Scientist: The target is an aminoglycoside phosphotransferase domain-containing protein from Actinomycetes.

Target sequence: MTLPDDHEIPLTGGLMTEGVVRVGNTVRRPLGPHSPFVHRLLQHLEDVDCDAAPRLLGIDAKGREILSFQPGSTTTAFRTRDWSPAQITAAARLLRRLHDATAGSSLTADEETVCHNDFSPLNVAFVDHLPASAFDFDQAAPGPRARDLAYAAWLWLLGAEIADLDHQLALLRLFLDEYRFEDRRDLGARIVARVEDERDFHSRAGRVLGPDSWLHNEIAWLRAHADTIDQGLAQQLAGSGVVGPCRQAQIDSCAD

Starting minibinder: MEYSKEALEQTIKLFFETLEYYKEKFKEAEGKSKKEQKRVLQQFLDDLEYYYNIFKEFINYFS

Predicted starting complex, target first:
């Protein structure tokens, strides 16, 4: 029993999720213990007209979730963190939209928002070269906004393979300004702690990391530069921090 | 939405995996505040309702 639209195209991208395929204008993904929460999240995002995430369309005959296909392209490149200011602005605004769409909802369980928890260049779709939507919400959970911001600061902007730390710190200031994140105290240390939590998550999941693993090298680099990162953020003088309240008018749902 | 014997079997398997997941989450919560423990229990109840609704749909689909 073969239908014309049964052709499945394996998808690459997104870390460690096997069995992801495209079928026409849909994506099929395996279910897991995360799925009940993720399905409630995706339904909520649809209910508030947030178009920054896929739509849940159902469960197929093989017991896989059916998601709408997000328009745009994906990337496999992330380690050099070579993004334009326009791309960083769009990434910050995308993350803020996702957070604002759930803030104050019952999904947050009295936390500030629902964190994506894996908001990296590998998990966004680019339209006209700009981050436009996110996918792979398997790690999503209630949490503080800073949890996602620290993770994003790492994977988008800060790591051992960047070419120019001062340039990346200017982009980090832009990211935080466009997101409108104000409590930047000790953010370098908070980024280190967040990436150490990521290492610990992988260890609890049974993933053996070698002593020279990329993740261990990234943590070592972040630890070595945490004070420099905080000093670079403090170099933002008065006057440069006035990106502000008029962008607040766009914190409604994604229905714009 | 498509339902089949295979989909039902996968959903049952997932339900048991979810129970194992919450067994570990309750262990982790033992060292946390009463507020945190209540949050984990509420999440568990929400997930049970999710499975109830899916299994109910399987019954309706076969009727």

Colleague: The structures and the changes in binding are all predicted by a computational model, not measured.

Scientist: The first step makes A7Q and E17K in the binder's first helix. Ala7 grazes the target's Asp60, Ala61 and Gly63, and Glu17 just reaches its Pro33. What happens?

Colleague: The pair comes out far behind the starting design in the prediction, with no reliable placement on the target. Glutamine may be too large for the space at position 7, though either edit could be responsible.

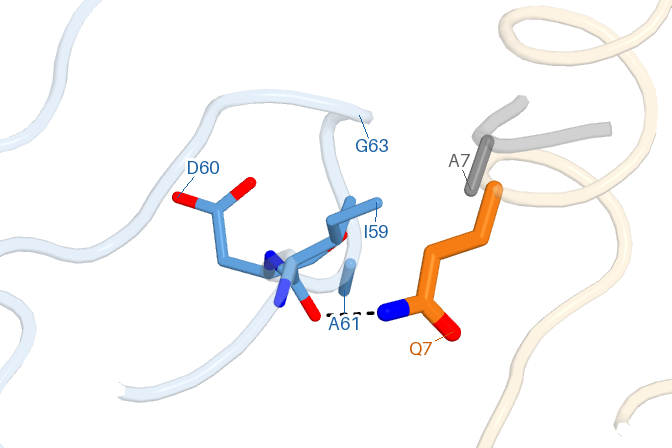
A7Q beside target Ile59, Asp60, Ala61 and Gly63, with the old side chain gray, the new one orange and target residues blue. Only one of the repeated predictions is pictured each time, with dashes for its possible hydrogen bonds; the text follows the consensus of the predictions, so the two can differ.

Scientist: What about A7K alone, replacing that same alanine?

Colleague: It also lands far behind, and its bound position is uncertain. This time position 7 is responsible. Lysine probably crowds the target's turn around Ala61, and its charge may sit poorly near target Lys62.

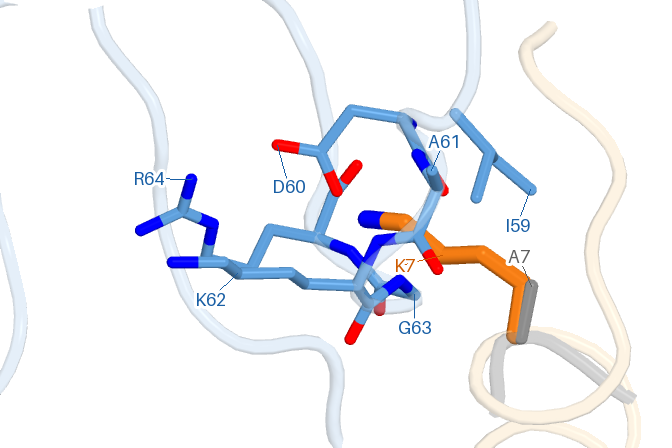
A7K, laid onto the earlier design's pose, beside target residues Ile59 through Arg64.

Scientist: Next are E17Q and Y50H. Glu17 skims target Pro33, while Tyr50, on the second helix, rests against target Pro36 and His39 and hydrogen-bonds to that histidine.

Colleague: The prediction puts this far behind, without a dependable complex. Histidine is shorter and may be unable to supply both the packing and the hydrogen bond, but its effect isn't separated from that of E17Q.

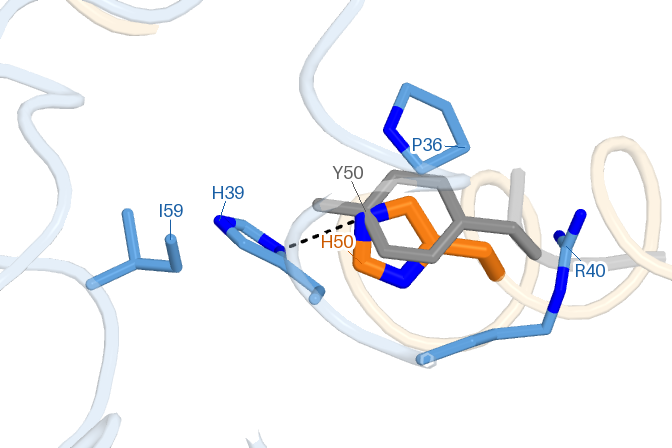
Y50H with target Pro36, His39, Arg40 and Ile59.

Scientist: How do E17L, D46L and I54V fare? Glu17 and Ile54 lightly touch target Pro33 and Ile59, respectively, and Asp46 makes a backbone hydrogen bond to target Arg40.

Colleague: They come out behind. No trustworthy arrangement emerges, so contacts can't explain the result. One possibility is that leucine is a poorer neighbor than aspartate for the positively charged arginine.

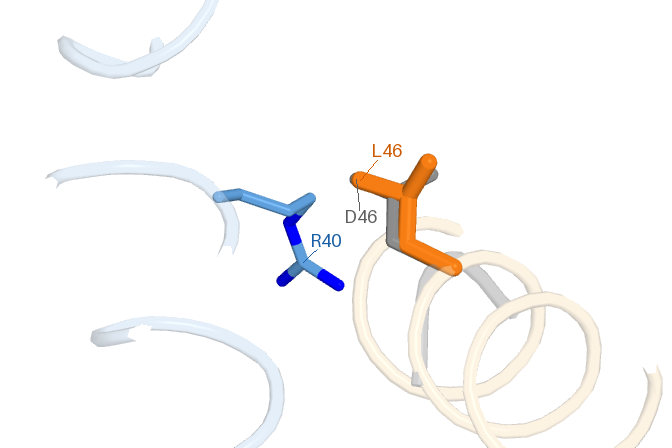
D46L next to target Arg40.

Scientist: Now E2D with L14R. Glu2, in the binder's opening loop, pairs backbones with target Ile59, lies against Asp60 and Ala61, and hydrogen-bonds to Ala61's backbone. Leu14 covers target Leu31, Gly32 and Pro33.

Colleague: This variant falls behind, and the model can't place it with confidence. Aspartate might not reach as far as glutamate, and arginine brings bulk and charge to a largely nonpolar patch. Either could matter.

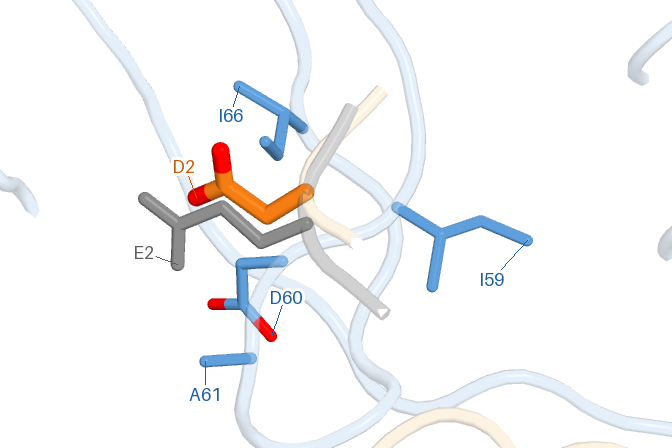
E2D among target Ile59, Asp60, Ala61 and Ile66.

Scientist: And L14F, Y21L and D46Y? Leu14 sits on that same patch, Tyr21 leans on target Pro33, and Asp46 has its backbone bond to target Arg40.

Colleague: Behind in the prediction, so the starting design remains the incumbent. With no settled binding geometry, I can only suggest that phenylalanine crowds the patch, or that losing Tyr21 removes a ring well suited to lying against proline.

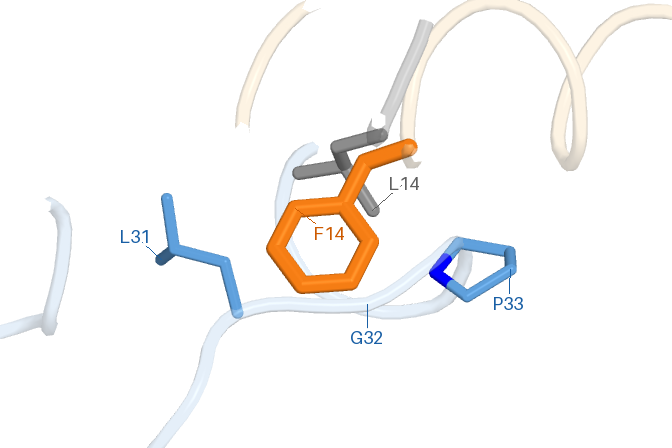
L14F against target Leu31, Gly32 and Pro33.

Scientist: The next step makes K38L and Y51F in the second helix. Lys38 has no consistent target contact, and Tyr51 rests on target Pro36.

Colleague: That comes out ahead, and both edits enter the incumbent. Phe51 keeps the Pro36 contact, while Leu38 finds no regular partner. Dropping the hydroxyl may suit the nonpolar proline, or leucine may stabilize the helix. The contacts don't say which edit helps.

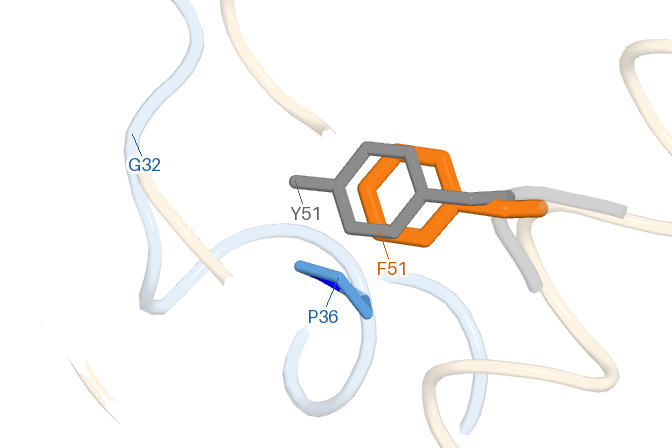
Y51F near target Gly32 and Pro36.

Scientist: What if F51V then replaces that ring on target Pro36?

Colleague: It drops behind the new incumbent. Val51 hardly reaches the proline, and binder Leu14 loses target Pro33. Binder Asp46 trades its backbone bond to target Arg40 for a salt bridge, and binder Ile54 settles against target Ile59, but these gains don't compensate. Valine seems too short to fill the ring's place.

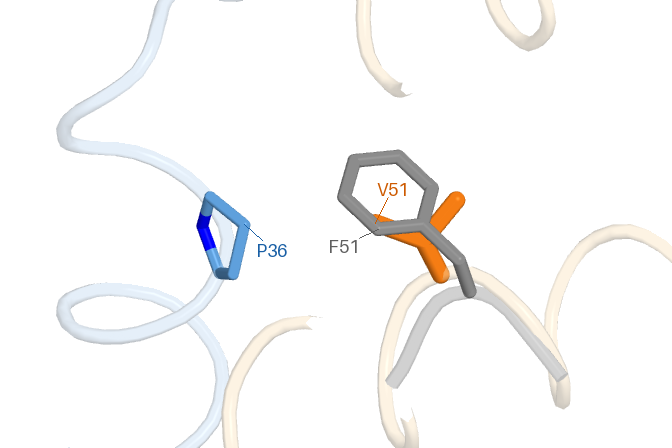
F51V beside target Pro36.

Scientist: How about T18D? Thr18, in the first helix, only brushes target Pro33.

Colleague: The prediction leaves it far behind, with no credible docked structure. A likely reason is that a negative charge beside the proline and its backbone carbonyl would lose water without gaining a positive partner.

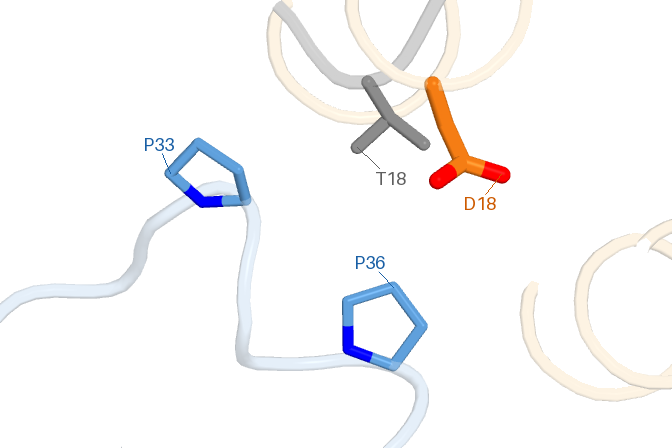
T18D with target Pro33 and Pro36.

Scientist: Take E2S, R39I and D46F together. Glu2 hydrogen-bonds to target Ile59 and Ala61 and also touches Asp60 and Ile66. Arg39 lies against target Ala109, and Asp46 bonds through its backbone to target Arg40.

Colleague: Together they come out far behind, and where the binder sits is unclear. Serine probably can't span Glu2's contacts, and the other edits replace charged groups with greasy ones near charged target residues. The blame can't be divided.

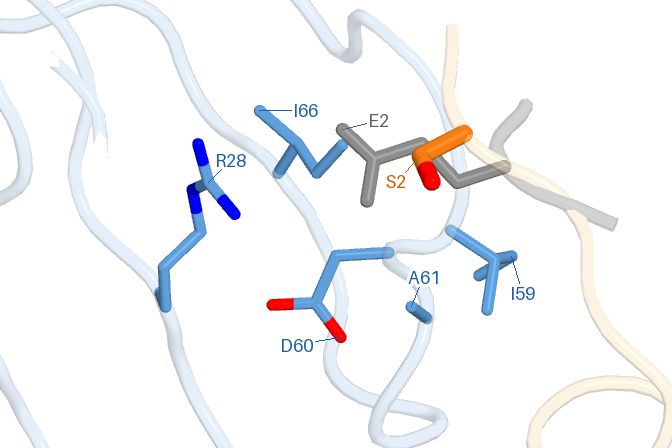
E2S with target Arg28, Ile59, Asp60, Ala61 and Ile66.

Scientist: What does L14V do by itself? Leu14 contacts target Leu31, Gly32 and Pro33.

Colleague: It comes out far ahead in the prediction and is carried forward. Val14 keeps Leu31 and Gly32 but gives up Pro33. In this design, binder Ala7 rests on target Ala61 and shares a backbone hydrogen bond with it. The smaller side chain may let the first helix seat more closely, so giving up a local contact can benefit the whole interface.

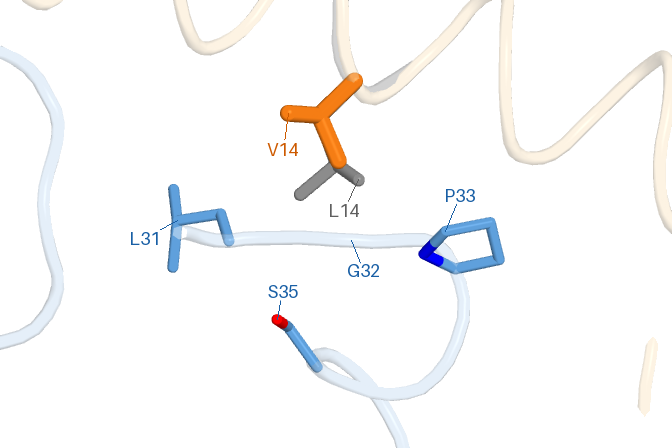
L14V beside target Leu31, Gly32, Pro33 and Ser35.

Scientist: From there, consider E6Q, A7H and I54E. Glu6 lies along target Lys62, Ala7 has that hold on Ala61, and Ile54 grazes target Ile59.

Colleague: This set ends up far behind, with no well-defined complex. Histidine may overfill position 7, in keeping with the lysine result. But the step also removes a negative charge near Lys62 and adds one near nonpolar Ile59.

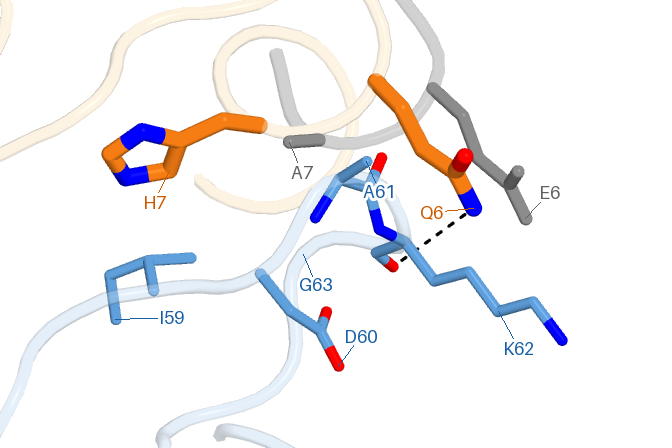
A7H and E6Q facing target residues Ile59 through Gly63.

Scientist: What about E2V, Q10S and E17L? Glu2 holds target Ile59 through Ala61, Gln10 rests on target Gly63, and Glu17 skims target Pro33.

Colleague: Far behind the incumbent. Val2 keeps the backbone pairing and packing but loses the hydrogen bond to Ala61, and binder Ala7 lets go of Ala61 too. Ser10 adds a bond to Gly63's backbone, and Leu17 sits more fully on Pro33. The losses around Ala61 plausibly outweigh those gains, though no edit is isolated.

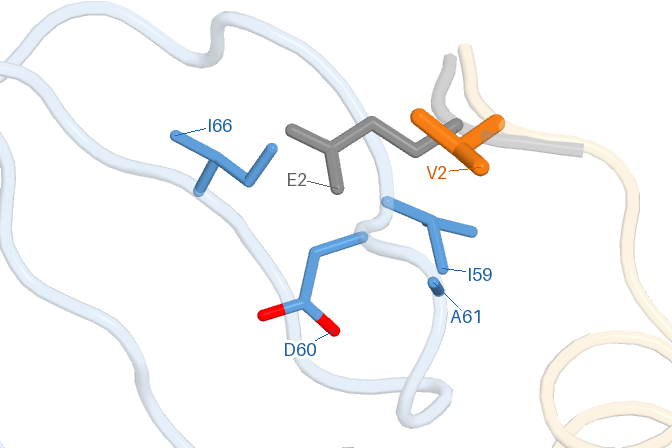
E2V among target Ile59, Asp60, Ala61 and Ile66.

Scientist: Now T11V, E17Q and T18N. Thr11 has no lasting target contact, while Glu17 and Thr18 both lightly touch target Pro33.

Colleague: The prediction puts this ahead, and all three join the incumbent. Asn18 hydrogen-bonds to Pro33's backbone, Val11 brushes target Leu31 and Ile59, and Gln17 grazes target Gly32 and Pro33. Asparagine can donate a hydrogen bond to a carbonyl, which charged aspartate cannot. That could explain the contrast with T18D, but the credit belongs to the group.

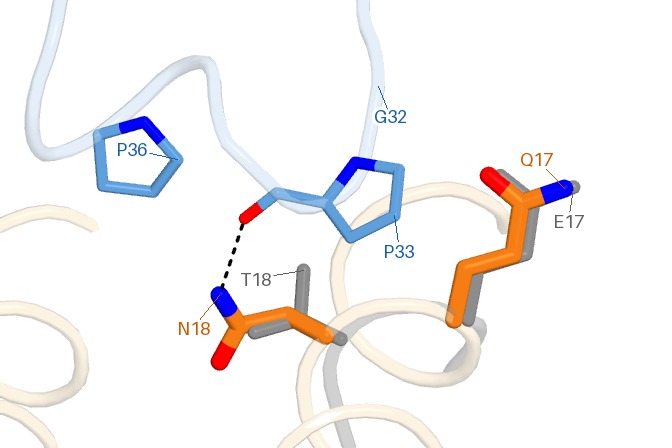
T18N and E17Q near target Gly32, Pro33 and Pro36.

Scientist: And D47S? Asp47, on the second helix, touches target Pro36 and forms a salt bridge with target Arg40.

Colleague: It comes out behind. Ser47 stays against the proline but cannot form the bridge. Binder Asp46 now lies against Arg40 and pairs with its charge, losing its backbone bond. That substitute apparently falls short, suggesting that the acid's position matters.

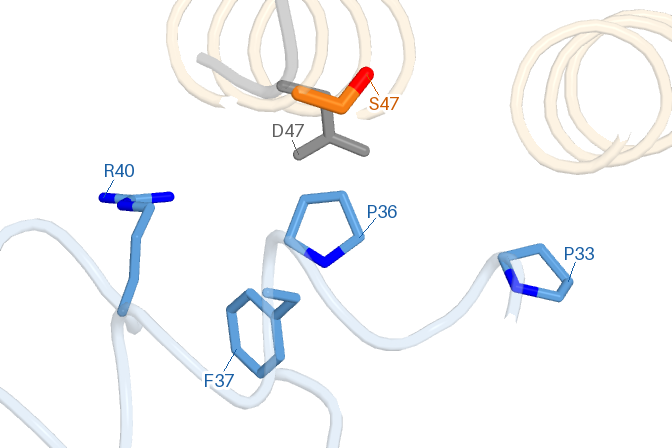
D47S with target Pro33, Pro36, Phe37 and Arg40.

Scientist: How does Q17F fare, given Gln17's faint contact with target Gly32 and Pro33?

Colleague: It falls behind in the prediction, even though Phe17 lies against Pro33. The contacts don't explain this. Perhaps a large nonpolar ring remains too exposed at the edge of the interface.

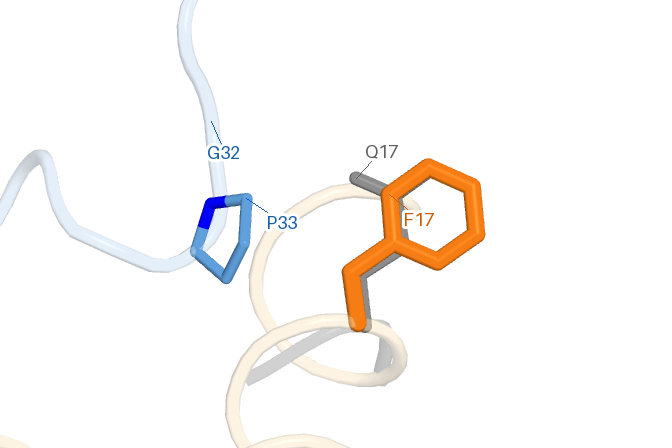
Q17F beside target Gly32 and Pro33.

Scientist: What about E2S with V14L? Glu2 still holds target Ile59 through Ala61, and Val14 sits on target Leu31 and Gly32.

Colleague: That pair comes out far behind. Leu14 touches the same residues as valine, but Ser2 loses the hydrogen bonds and only skims target Leu57, Gly58 and Ile59. Binder Ser4 and Glu6 lose their packing against target Ala61 and Lys62, and binder Ala7 loses its backbone bond. The binder's front end seems to peel away. Both edits may contribute, since leucine already trails valine at position 14.

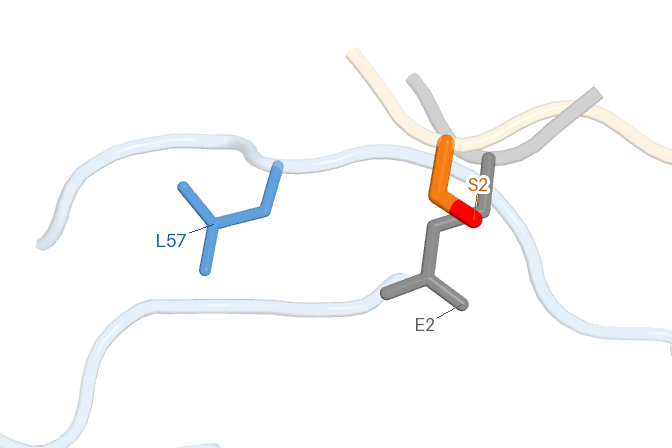
E2S near target Leu57, with the old binder laid onto the new pose.

Scientist: Which design is best overall?

Colleague: The incumbent carrying T11V, L14V, E17Q, T18N, K38L and Y51F. It comes out far ahead of the start in predicted binding, with a confidently modelled interface.

Final sequence: MEYSKEALEQVIKVFFQNLEYYKEKFKEAEGKSKKEQLRVLQQFLDDLEYFYNIFKEFINYFS

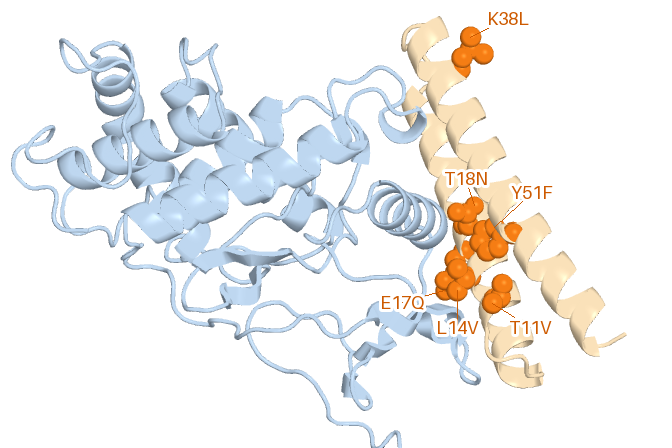
The whole final complex, with the target pale blue, the binder pale orange and side chains that differ from the start as orange spheres.

Scientist: So what does this target want from a binder?

Colleague: At the target's Ile59 to Gly63 stretch, the predictions favor a close fit with hydrogen bonds to the backbone. The binder supplies this through glutamate at position 2 and a small alanine at 7, supported by Met1, Ser4, Glu6 and Gln10.

Along target Leu31 to His34, they favor a compact valine at binder position 14, the clearest single gain. The best design adds a neutral hydrogen-bond donor, Asn18, and keeps the ring of Tyr21.

Around target Pro36, His39 and Arg40, they favor an aromatic ring at binder position 51 and an acid at 47, alongside Tyr50 and Asp46. Binder Arg39 also touches target Ala109 and forms a salt bridge with target Glu111.

The single edits argue against lysine at binder position 7, phenylalanine at 17, aspartate at 18, serine at 47 and valine at 51. The combined edits suggest, less firmly, avoiding shorter side chains at 2 and 50 and bulky ones at 7 and 14.